Designing a minibinder for a YgiT-type zinc finger protein

The target is a YgiT-type zinc finger domain-containing protein from Chloroflexota.

Target sequence: MKNCSFCQGAVESAHIEHVHRWQGRLYILRNVPVEVCNQCGEVYFTPQALKSMDAIVMGKEEPQEYREVPVYTL

Starting binder: SGFGEFDSDAEARAAIDRIMARIRRNNPDVEFLVTRRTDADGVVEYTVFVLDANGDPLAVVAQVYADPRNQ

Co-folded model of the target and the binder:
Amino acid sequence: MKNCSFCQGAVESAHIEHVHRWQGRLYILRNVPVEVCNQCGEVYFTPQALKSMDAIVMGKEEPQEYREVPVYTL
Amino acid sequence: SGFGEFDSDAEARAAIDRIMARIRRNNPDVEFLVTRRTDADGVVEYTVFVLDANGDPLAVVAQVYADPRNQ
């Protein structure tokens, strides 16, 4: 995309770490390609990045590692 | 941003409606695609795409979750 959907500012390509949630599980995704508005900071996933994240959660790629996540009830 | 978890489906829908309204304010001709899917625990995921001139998804502008077991 050329311009931010919220503020019309310019968007730049970047890579982020993202925690994706699907079917009660969390996936830590490193090096996720995004576009970021340099005016307001809004982050946009491309449809391609989302498709790649869906492939991961469907078990089509092996994880590099697992991390334990503590869970609490308040 | 347009990401978050909500206690009810109604709150999740209201949140994505507010995001779409904000975008339409600056982009009156914008088109959206809203998808809805449910996991095995009954948690609902809404994803909102803006579409390009050909009607293809251009970017994800929101992804929100609702757990109707909390209603």

All structures and binding effects described here are computed predictions, not laboratory measurements.

Q: What happens when the binder's Asn27 goes to Gln in a loop, and Asp39 to Glu in strand 2?

A: The result is a predicted gain, and this design becomes the baseline for the next. The starting binder has no reliable placement on the target, but now Gln27 hydrogen-bonds to the target's Ser5 backbone and rests against Gln8. Glu39 forms a salt bridge with target Arg21 and hydrogen-bonds to the backbone of Gln23 and Gly24. Each side chain is one carbon longer, so extra reach may help at either site.

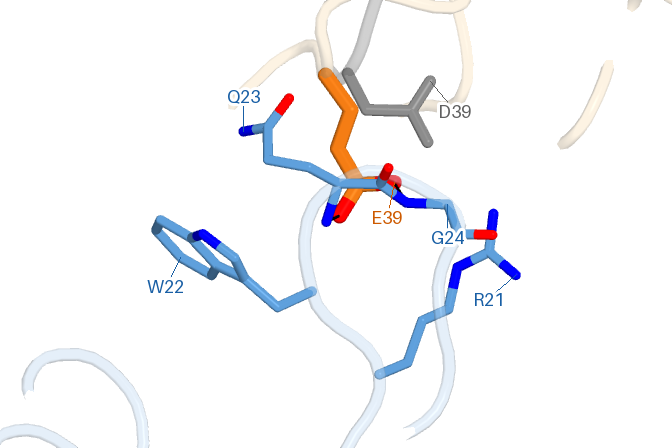
Asp39 to Glu, with the old side chain gray, the new one orange, and target Arg21, Trp22, Gln23 and Gly24 blue. Dashes in these pictures mark polar contacts in a single prediction; the description keeps to bonds found in a majority of the models.

Q: What about Ile19 to Val in helix 1, with Val30 to Ala in a loop?

A: The modelled interaction gets stronger, and both substitutions are kept. Val19 lies against target Phe6 as Ile did, and position 30 has no lasting target contact either way, so the contacts leave the gain unexplained.

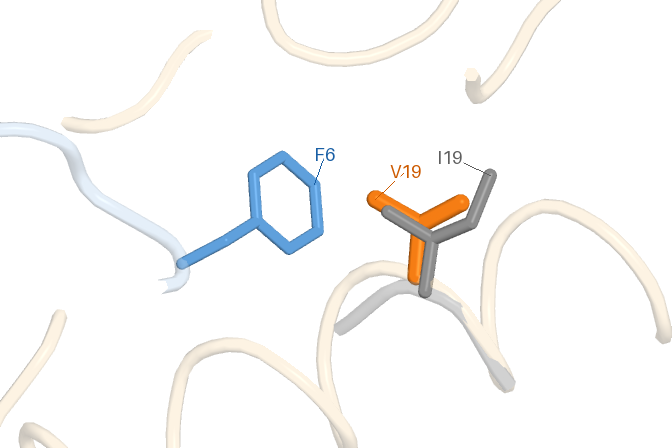
Ile19 to Val beside target Phe6.

Q: How does the binder fare with Ser1 to Met at its N-terminus and Val61 to Ser in strand 4?

A: It suffers a large predicted loss, and the baseline stands. The model can no longer place the binder with confidence. Ser1 had hydrogen-bonded to target Glu42, and Val61 had packed against target Tyr44. Met lacks a hydroxyl and Ser offers an aromatic ring little nonpolar surface, so either could be responsible.

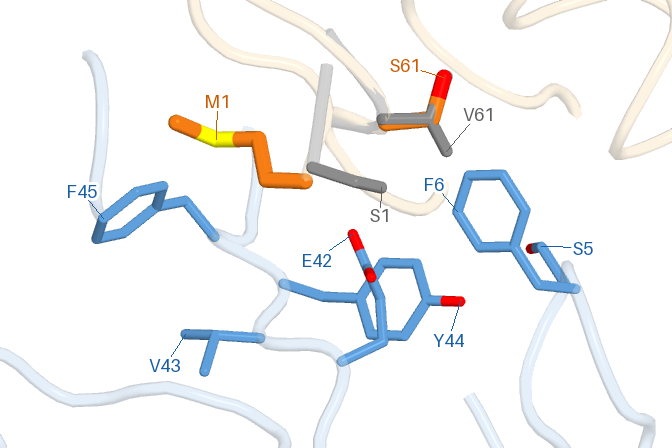
Ser1 to Met and Val61 to Ser, laid onto the earlier pose near target Glu42, Val43 and Tyr44.

Q: What does Ser1 to Thr do alone?

A: Predicted binding is essentially unchanged, so Ser stays. Thr keeps the backbone hydrogen bond to target Glu42 and swaps the side-chain one for packing against Val43, apparently an even trade.

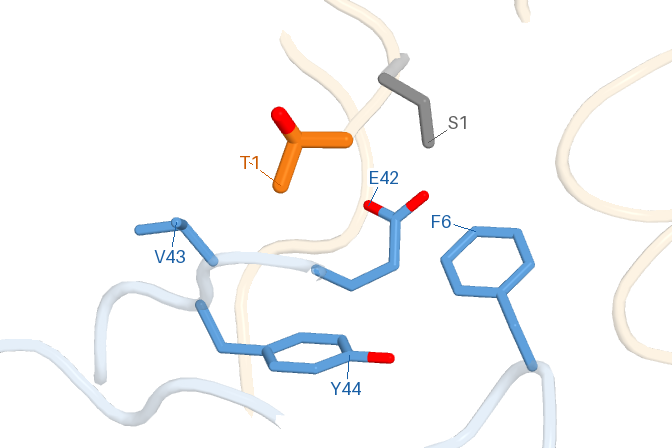
Ser1 to Thr near target Phe6, Glu42, Val43 and Tyr44.

Q: And Arg36 to Glu, in strand 2?

A: This is expected to enhance affinity, and it joins the baseline. Neither residue holds a contact with the target, and binder Glu39 even loses its hydrogen bond to target Gln23. The charge reversal may act through longer-range electrostatics or the binder's own fold.

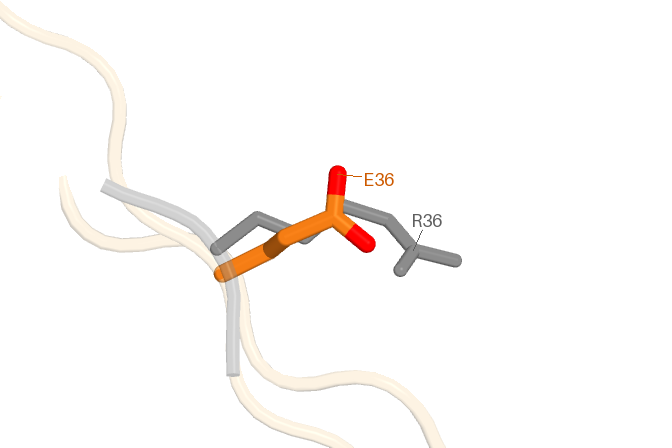
Arg36 to Glu, with no target residue close enough to draw.

Q: What comes of Gln27 to Asn, Phe49 to Glu in strand 3, and Gln63 to Glu in strand 4?

A: The design scores far below the baseline and is dropped. Asn27 still hydrogen-bonds to target Ser5, and position 63 only grazes the target either way. Phe49, however, had packed against target Pro47 and Leu50, which Glu hardly reaches. Putting a charge by that nonpolar patch is a likely cost, though it is not tested alone.

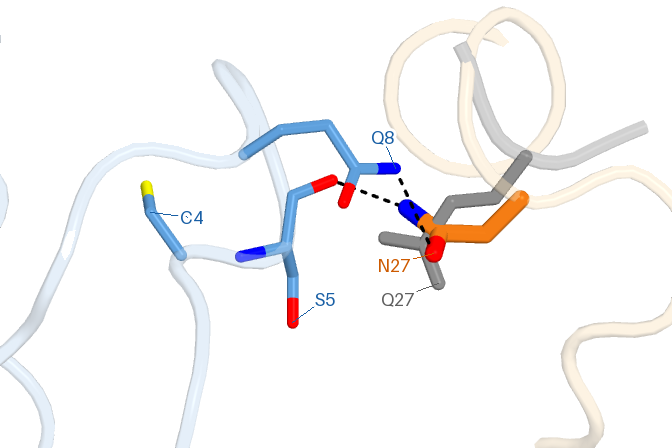
Gln27 to Asn near target Cys4, Ser5 and Gln8.

Q: How about Arg37 to Gln in strand 2, with Ala59 to Ile in strand 4?

A: The pair is predicted to impair binding and is not kept. Ile59 adds target Phe45 and Thr46 to the Met1 and Tyr44 that Ala touched, but Gln37 gives up Arg's salt bridge with target Asp54. That loss, along with lost contacts at binder Ser1 and Phe49, may outweigh the extra packing.

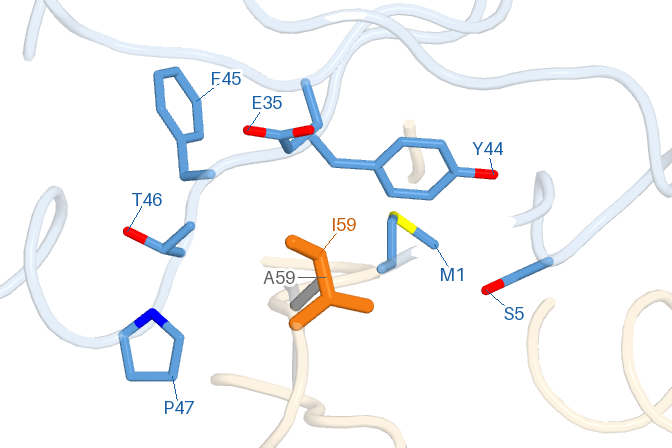
Ala59 to Ile among target Met1, Tyr44, Phe45 and Thr46.

Q: What follows from Ser1 to Arg, Pro57 to Val in a loop, and Ala59 to Tyr?

A: The modelled interaction gets much weaker, so the baseline holds. Tyr59 reaches target Glu35 and Thr46, and Val57 keeps Pro's contact with target Pro47. Arg1 loses the hydrogen bond to target Glu42 despite its complementary charge, and binder Phe49 comes away from Pro47. Removing proline may also loosen the loop, but these effects cannot be separated.

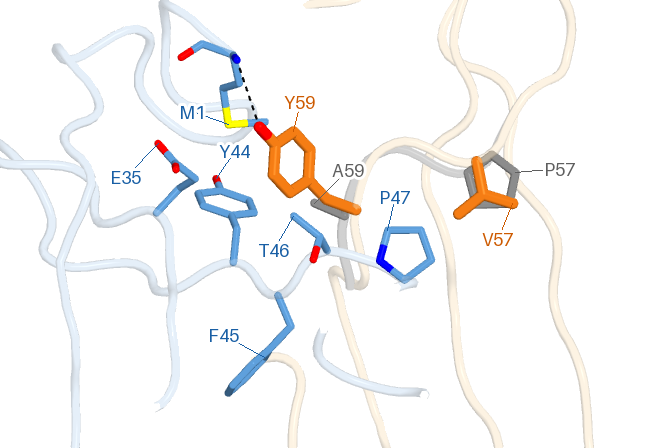
Ala59 to Tyr and Pro57 to Val near target Met1, Glu35, Tyr44, Thr46 and Pro47.

Q: What does Ser1 to Thr do now that Glu36 is in place?

A: It scores level with the baseline again, and Ser remains. Backbone hydrogen bonds to target Glu42 and Val43 replace Ser's side-chain bond to Glu42, with no evident net benefit.

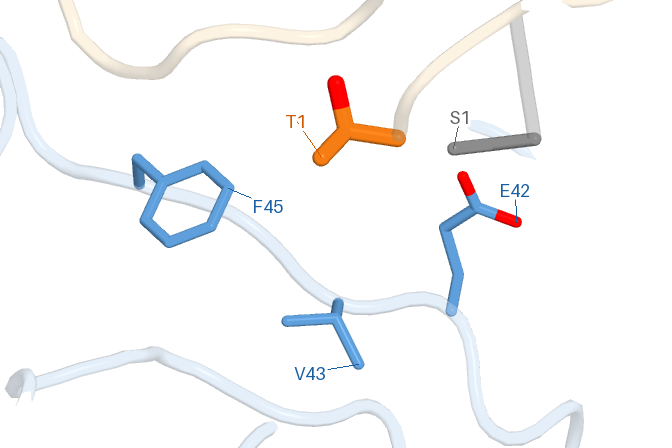
Ser1 to Thr near target Glu42, Val43 and Phe45, with the old binder laid onto the new pose.

Q: What is the effect of Glu39 to Asp with Gln63 to Glu?

A: Together they are expected to reduce affinity, and neither is kept. Asp39 still contacts target Gln23 and Gly24 but makes no salt bridge with Arg21, probably because it is too short. Glu63 only skims the target, though a cost there cannot be excluded.

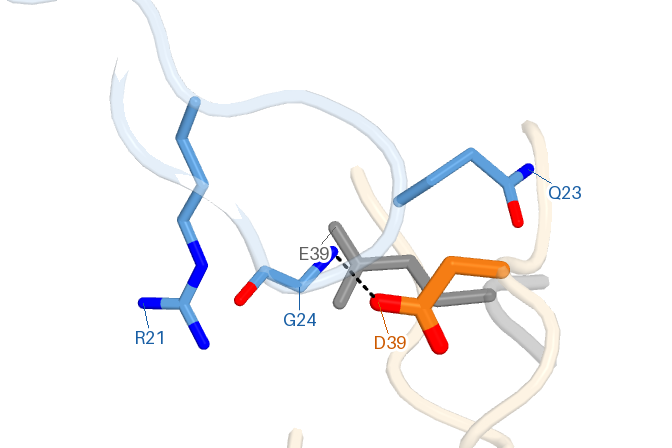
Glu39 to Asp beside target Arg21, Gln23 and Gly24.

Q: And Glu39 to Asp with Leu58 to Gln in strand 4?

A: This too is a predicted loss, leaving the baseline in place. Gln58 touches target Met1 as Leu did, while Asp39 loses its bonds to target Arg21 and Gly24. Two losses sharing Asp39 suggest that length matters here as well as charge.

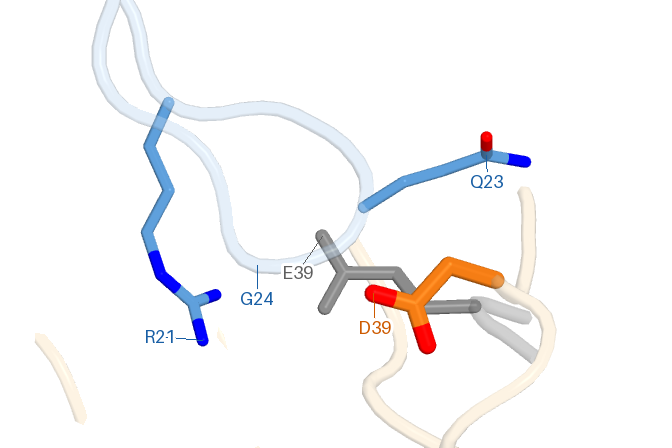
Glu39 to Asp, shown with target Arg21, Gln23 and Gly24.

Q: What happens with Ser1 to Thr, Met20 to Gln in helix 1, and Ala59 to Tyr?

A: The combination is predicted to improve binding and becomes the baseline. Thr1 hydrogen-bonds to target Glu42 and Val43, while position 20 stays off the interface. Tyr59 leaves target Met1 and spreads its ring over Glu35, Tyr44 and Thr46, and binder Val60 gains contact with target Leu50. Broader packing is a plausible reason, but Tyr59 also appeared in a much poorer design and Thr1 alone was neutral, so the credit belongs to the set.

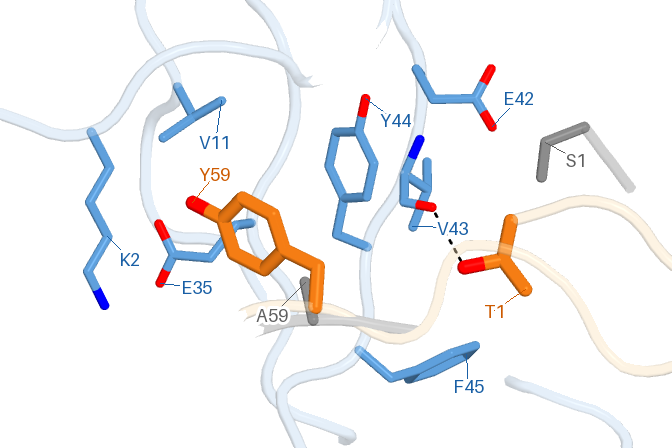
Ala59 to Tyr and Ser1 to Thr near target Glu35, Glu42, Val43 and Tyr44.

Q: How do Arg37 to Pro, Leu58 to Arg and Tyr59 to Met fare?

A: They bring a large predicted loss and are discarded. No dependable binding mode remains. Proline cannot replace Arg's salt bridge with target Asp54 and tends to disrupt strands. Arg58 would put a positive charge by target Lys2, where Leu had packed, and Met59 lacks Tyr's ring. Any of these could contribute.

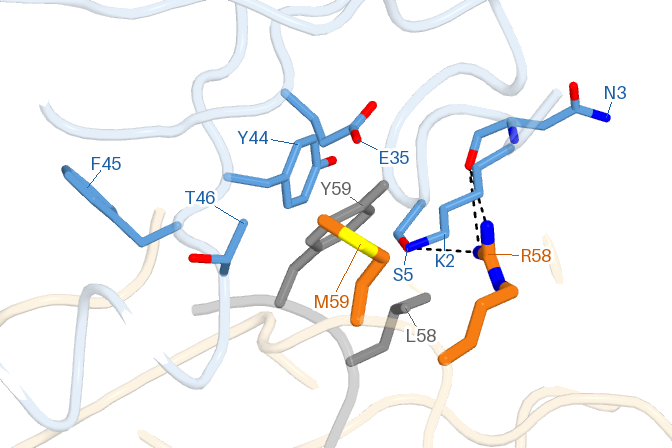
Tyr59 to Met and Leu58 to Arg near target Lys2, Glu35, Tyr44 and Thr46.

Q: What about Thr1 to Ser, Glu39 to Asp and Tyr59 to Ala?

A: Restoring these starting residues is expected to reduce affinity sharply, and the baseline stays. Ser1 lets go of target Glu42 and Val43, Asp39 of Arg21 and Gly24, and Ala59 of Glu35 and Thr46. Thinning several parts of the interface at once probably explains the size of the drop.

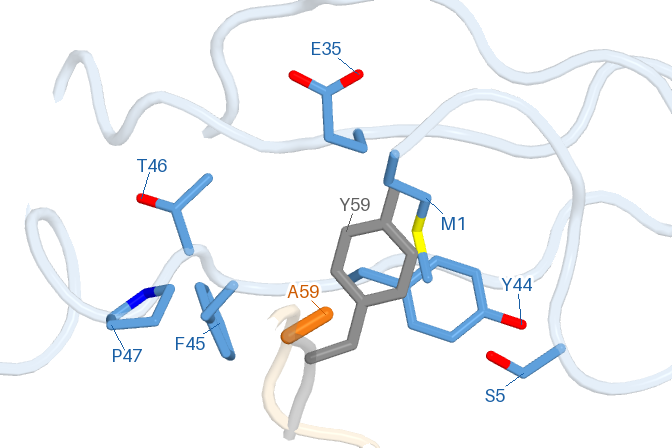
Tyr59 to Ala among target Met1, Glu35, Tyr44 and Thr46.

Q: What does Val44 to Thr, in the binder's strand 3, do?

A: It scores far below the baseline, so Val stays. Neither residue has a persistent target contact, yet the interface shifts: binder Val60 leaves target Leu50 and binder Gln27 leaves target Gln8, while other contacts form. The cause is unclear, but a hydroxyl in place of a methyl may disturb the binder's own packing.

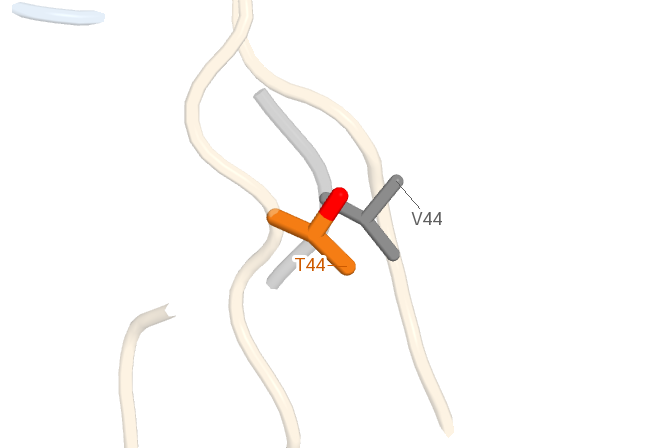
Val44 to Thr, with no target residue near enough to show.

Q: How about Glu5 to Tyr in strand 1, with Arg22 to Gln in helix 1?

A: The modelled interaction becomes far weaker, and both are dropped. Tyr5 leans on target Arg21 but cannot form the salt bridge that Glu made. Gln22 still touches target Phe6 as Arg did, making the lost charge pair the more visible suspect.

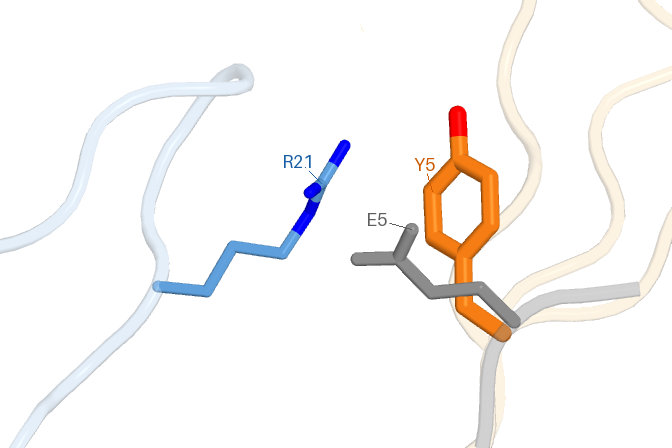
Glu5 to Tyr beside target Arg21.

Q: What comes of Arg22 to Tyr with Tyr59 to His?

A: A large predicted loss leaves the baseline unchanged. Tyr22 stays against target Phe6. His59 keeps target Tyr44, gains Val11 and hydrogen-bonds to Glu35, but loses Thr46. These contacts do not clearly explain the drop. The smaller ring may fit less well, or Arg22 may offer Phe6 a cation-pi interaction that neither Gln nor Tyr can.

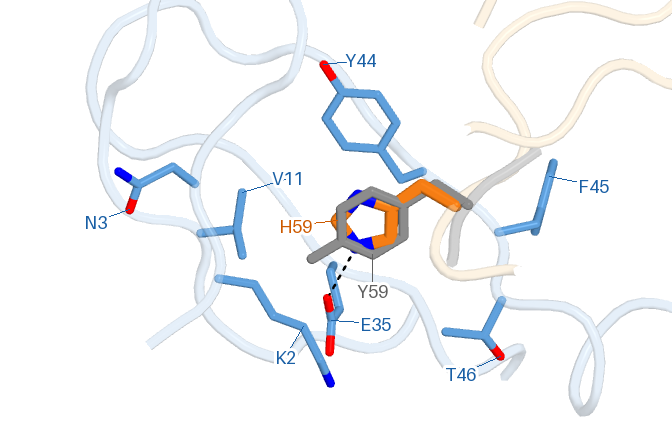
Tyr59 to His near target Val11, Glu35, Tyr44 and Thr46.

Q: What is the effect of Asn26 to Asp in helix 1, with Thr38 to Tyr in strand 2?

A: The design is predicted to impair binding severely and is set aside. Asn26 had hydrogen-bonded to the target's Phe6 backbone, and Asp loses that bond, perhaps because its side chain cannot act as a donor. Tyr38 gains a backbone hydrogen bond to target Gln23, but binder Thr1 loses its bonds to target Glu42 and Val43. Either substitution could be at fault.

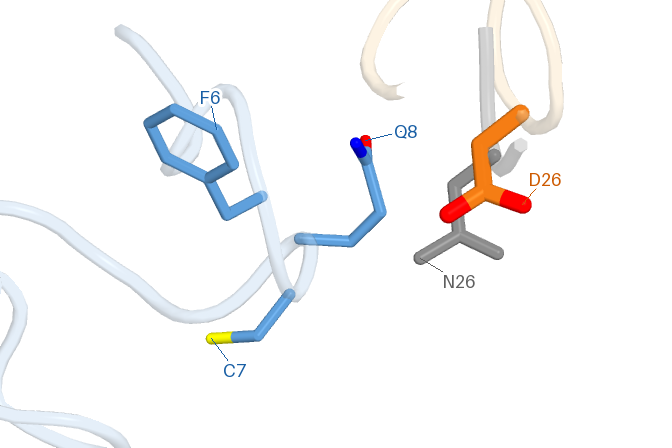
Asn26 to Asp near target Phe6, Cys7 and Gln8.

The best design overall carries Ser1 to Thr, Ile19 to Val, Met20 to Gln, Asn27 to Gln, Val30 to Ala, Arg36 to Glu, Asp39 to Glu and Ala59 to Tyr. It scores far above the starting binder, and its interface is predicted with confidence.

Final binder: TGFGEFDSDAEARAAIDRVQARIRRNQPDAEFLVTERTEADGVVEYTVFVLDANGDPLYVVAQVYADPRNQ

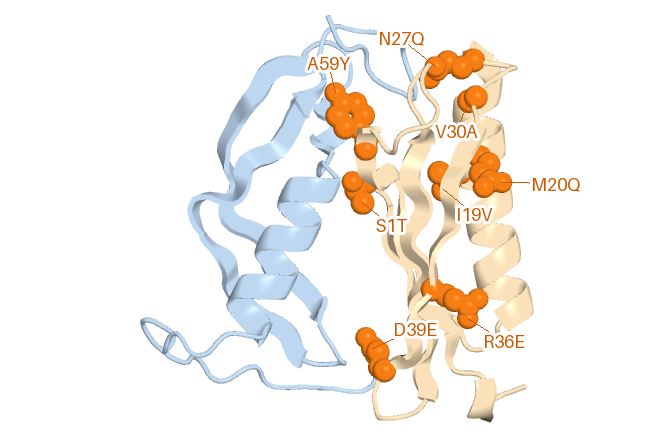
The final complex, with the target pale blue, the binder pale orange and the side chains that differ from the start as orange spheres.

Against this target, the predictions favor nonpolar and aromatic side chains along its stretch from Tyr44 to Leu50. Binder Phe49 covers target Pro47 and Leu50, Tyr59 and Val61 meet target Tyr44, and Val60 pairs backbone to backbone with target Phe45. The binder's helix gathers Val19, Arg22 and Ile23 around target Phe6, while the amide residues Asn26 and Gln27 hydrogen-bond to the nearby target backbone.

The predictions also favor complementary charges with enough reach: Glu at binder positions 5 and 39 for target Arg21, and Arg at 37 for target Asp54. Position 1 suits a small hydroxyl residue, Ser or Thr, beside target Glu42.

In the binder, they argue against shortening Glu39, removing those salt bridges, replacing Arg22, putting an acid at 26 or 49, or making 61 polar, although all of this is inferred from combined substitutions. Single substitutions show that positions outside the interface count too: the models prefer Glu to Arg at binder position 36, and strongly prefer Val to Thr at 44.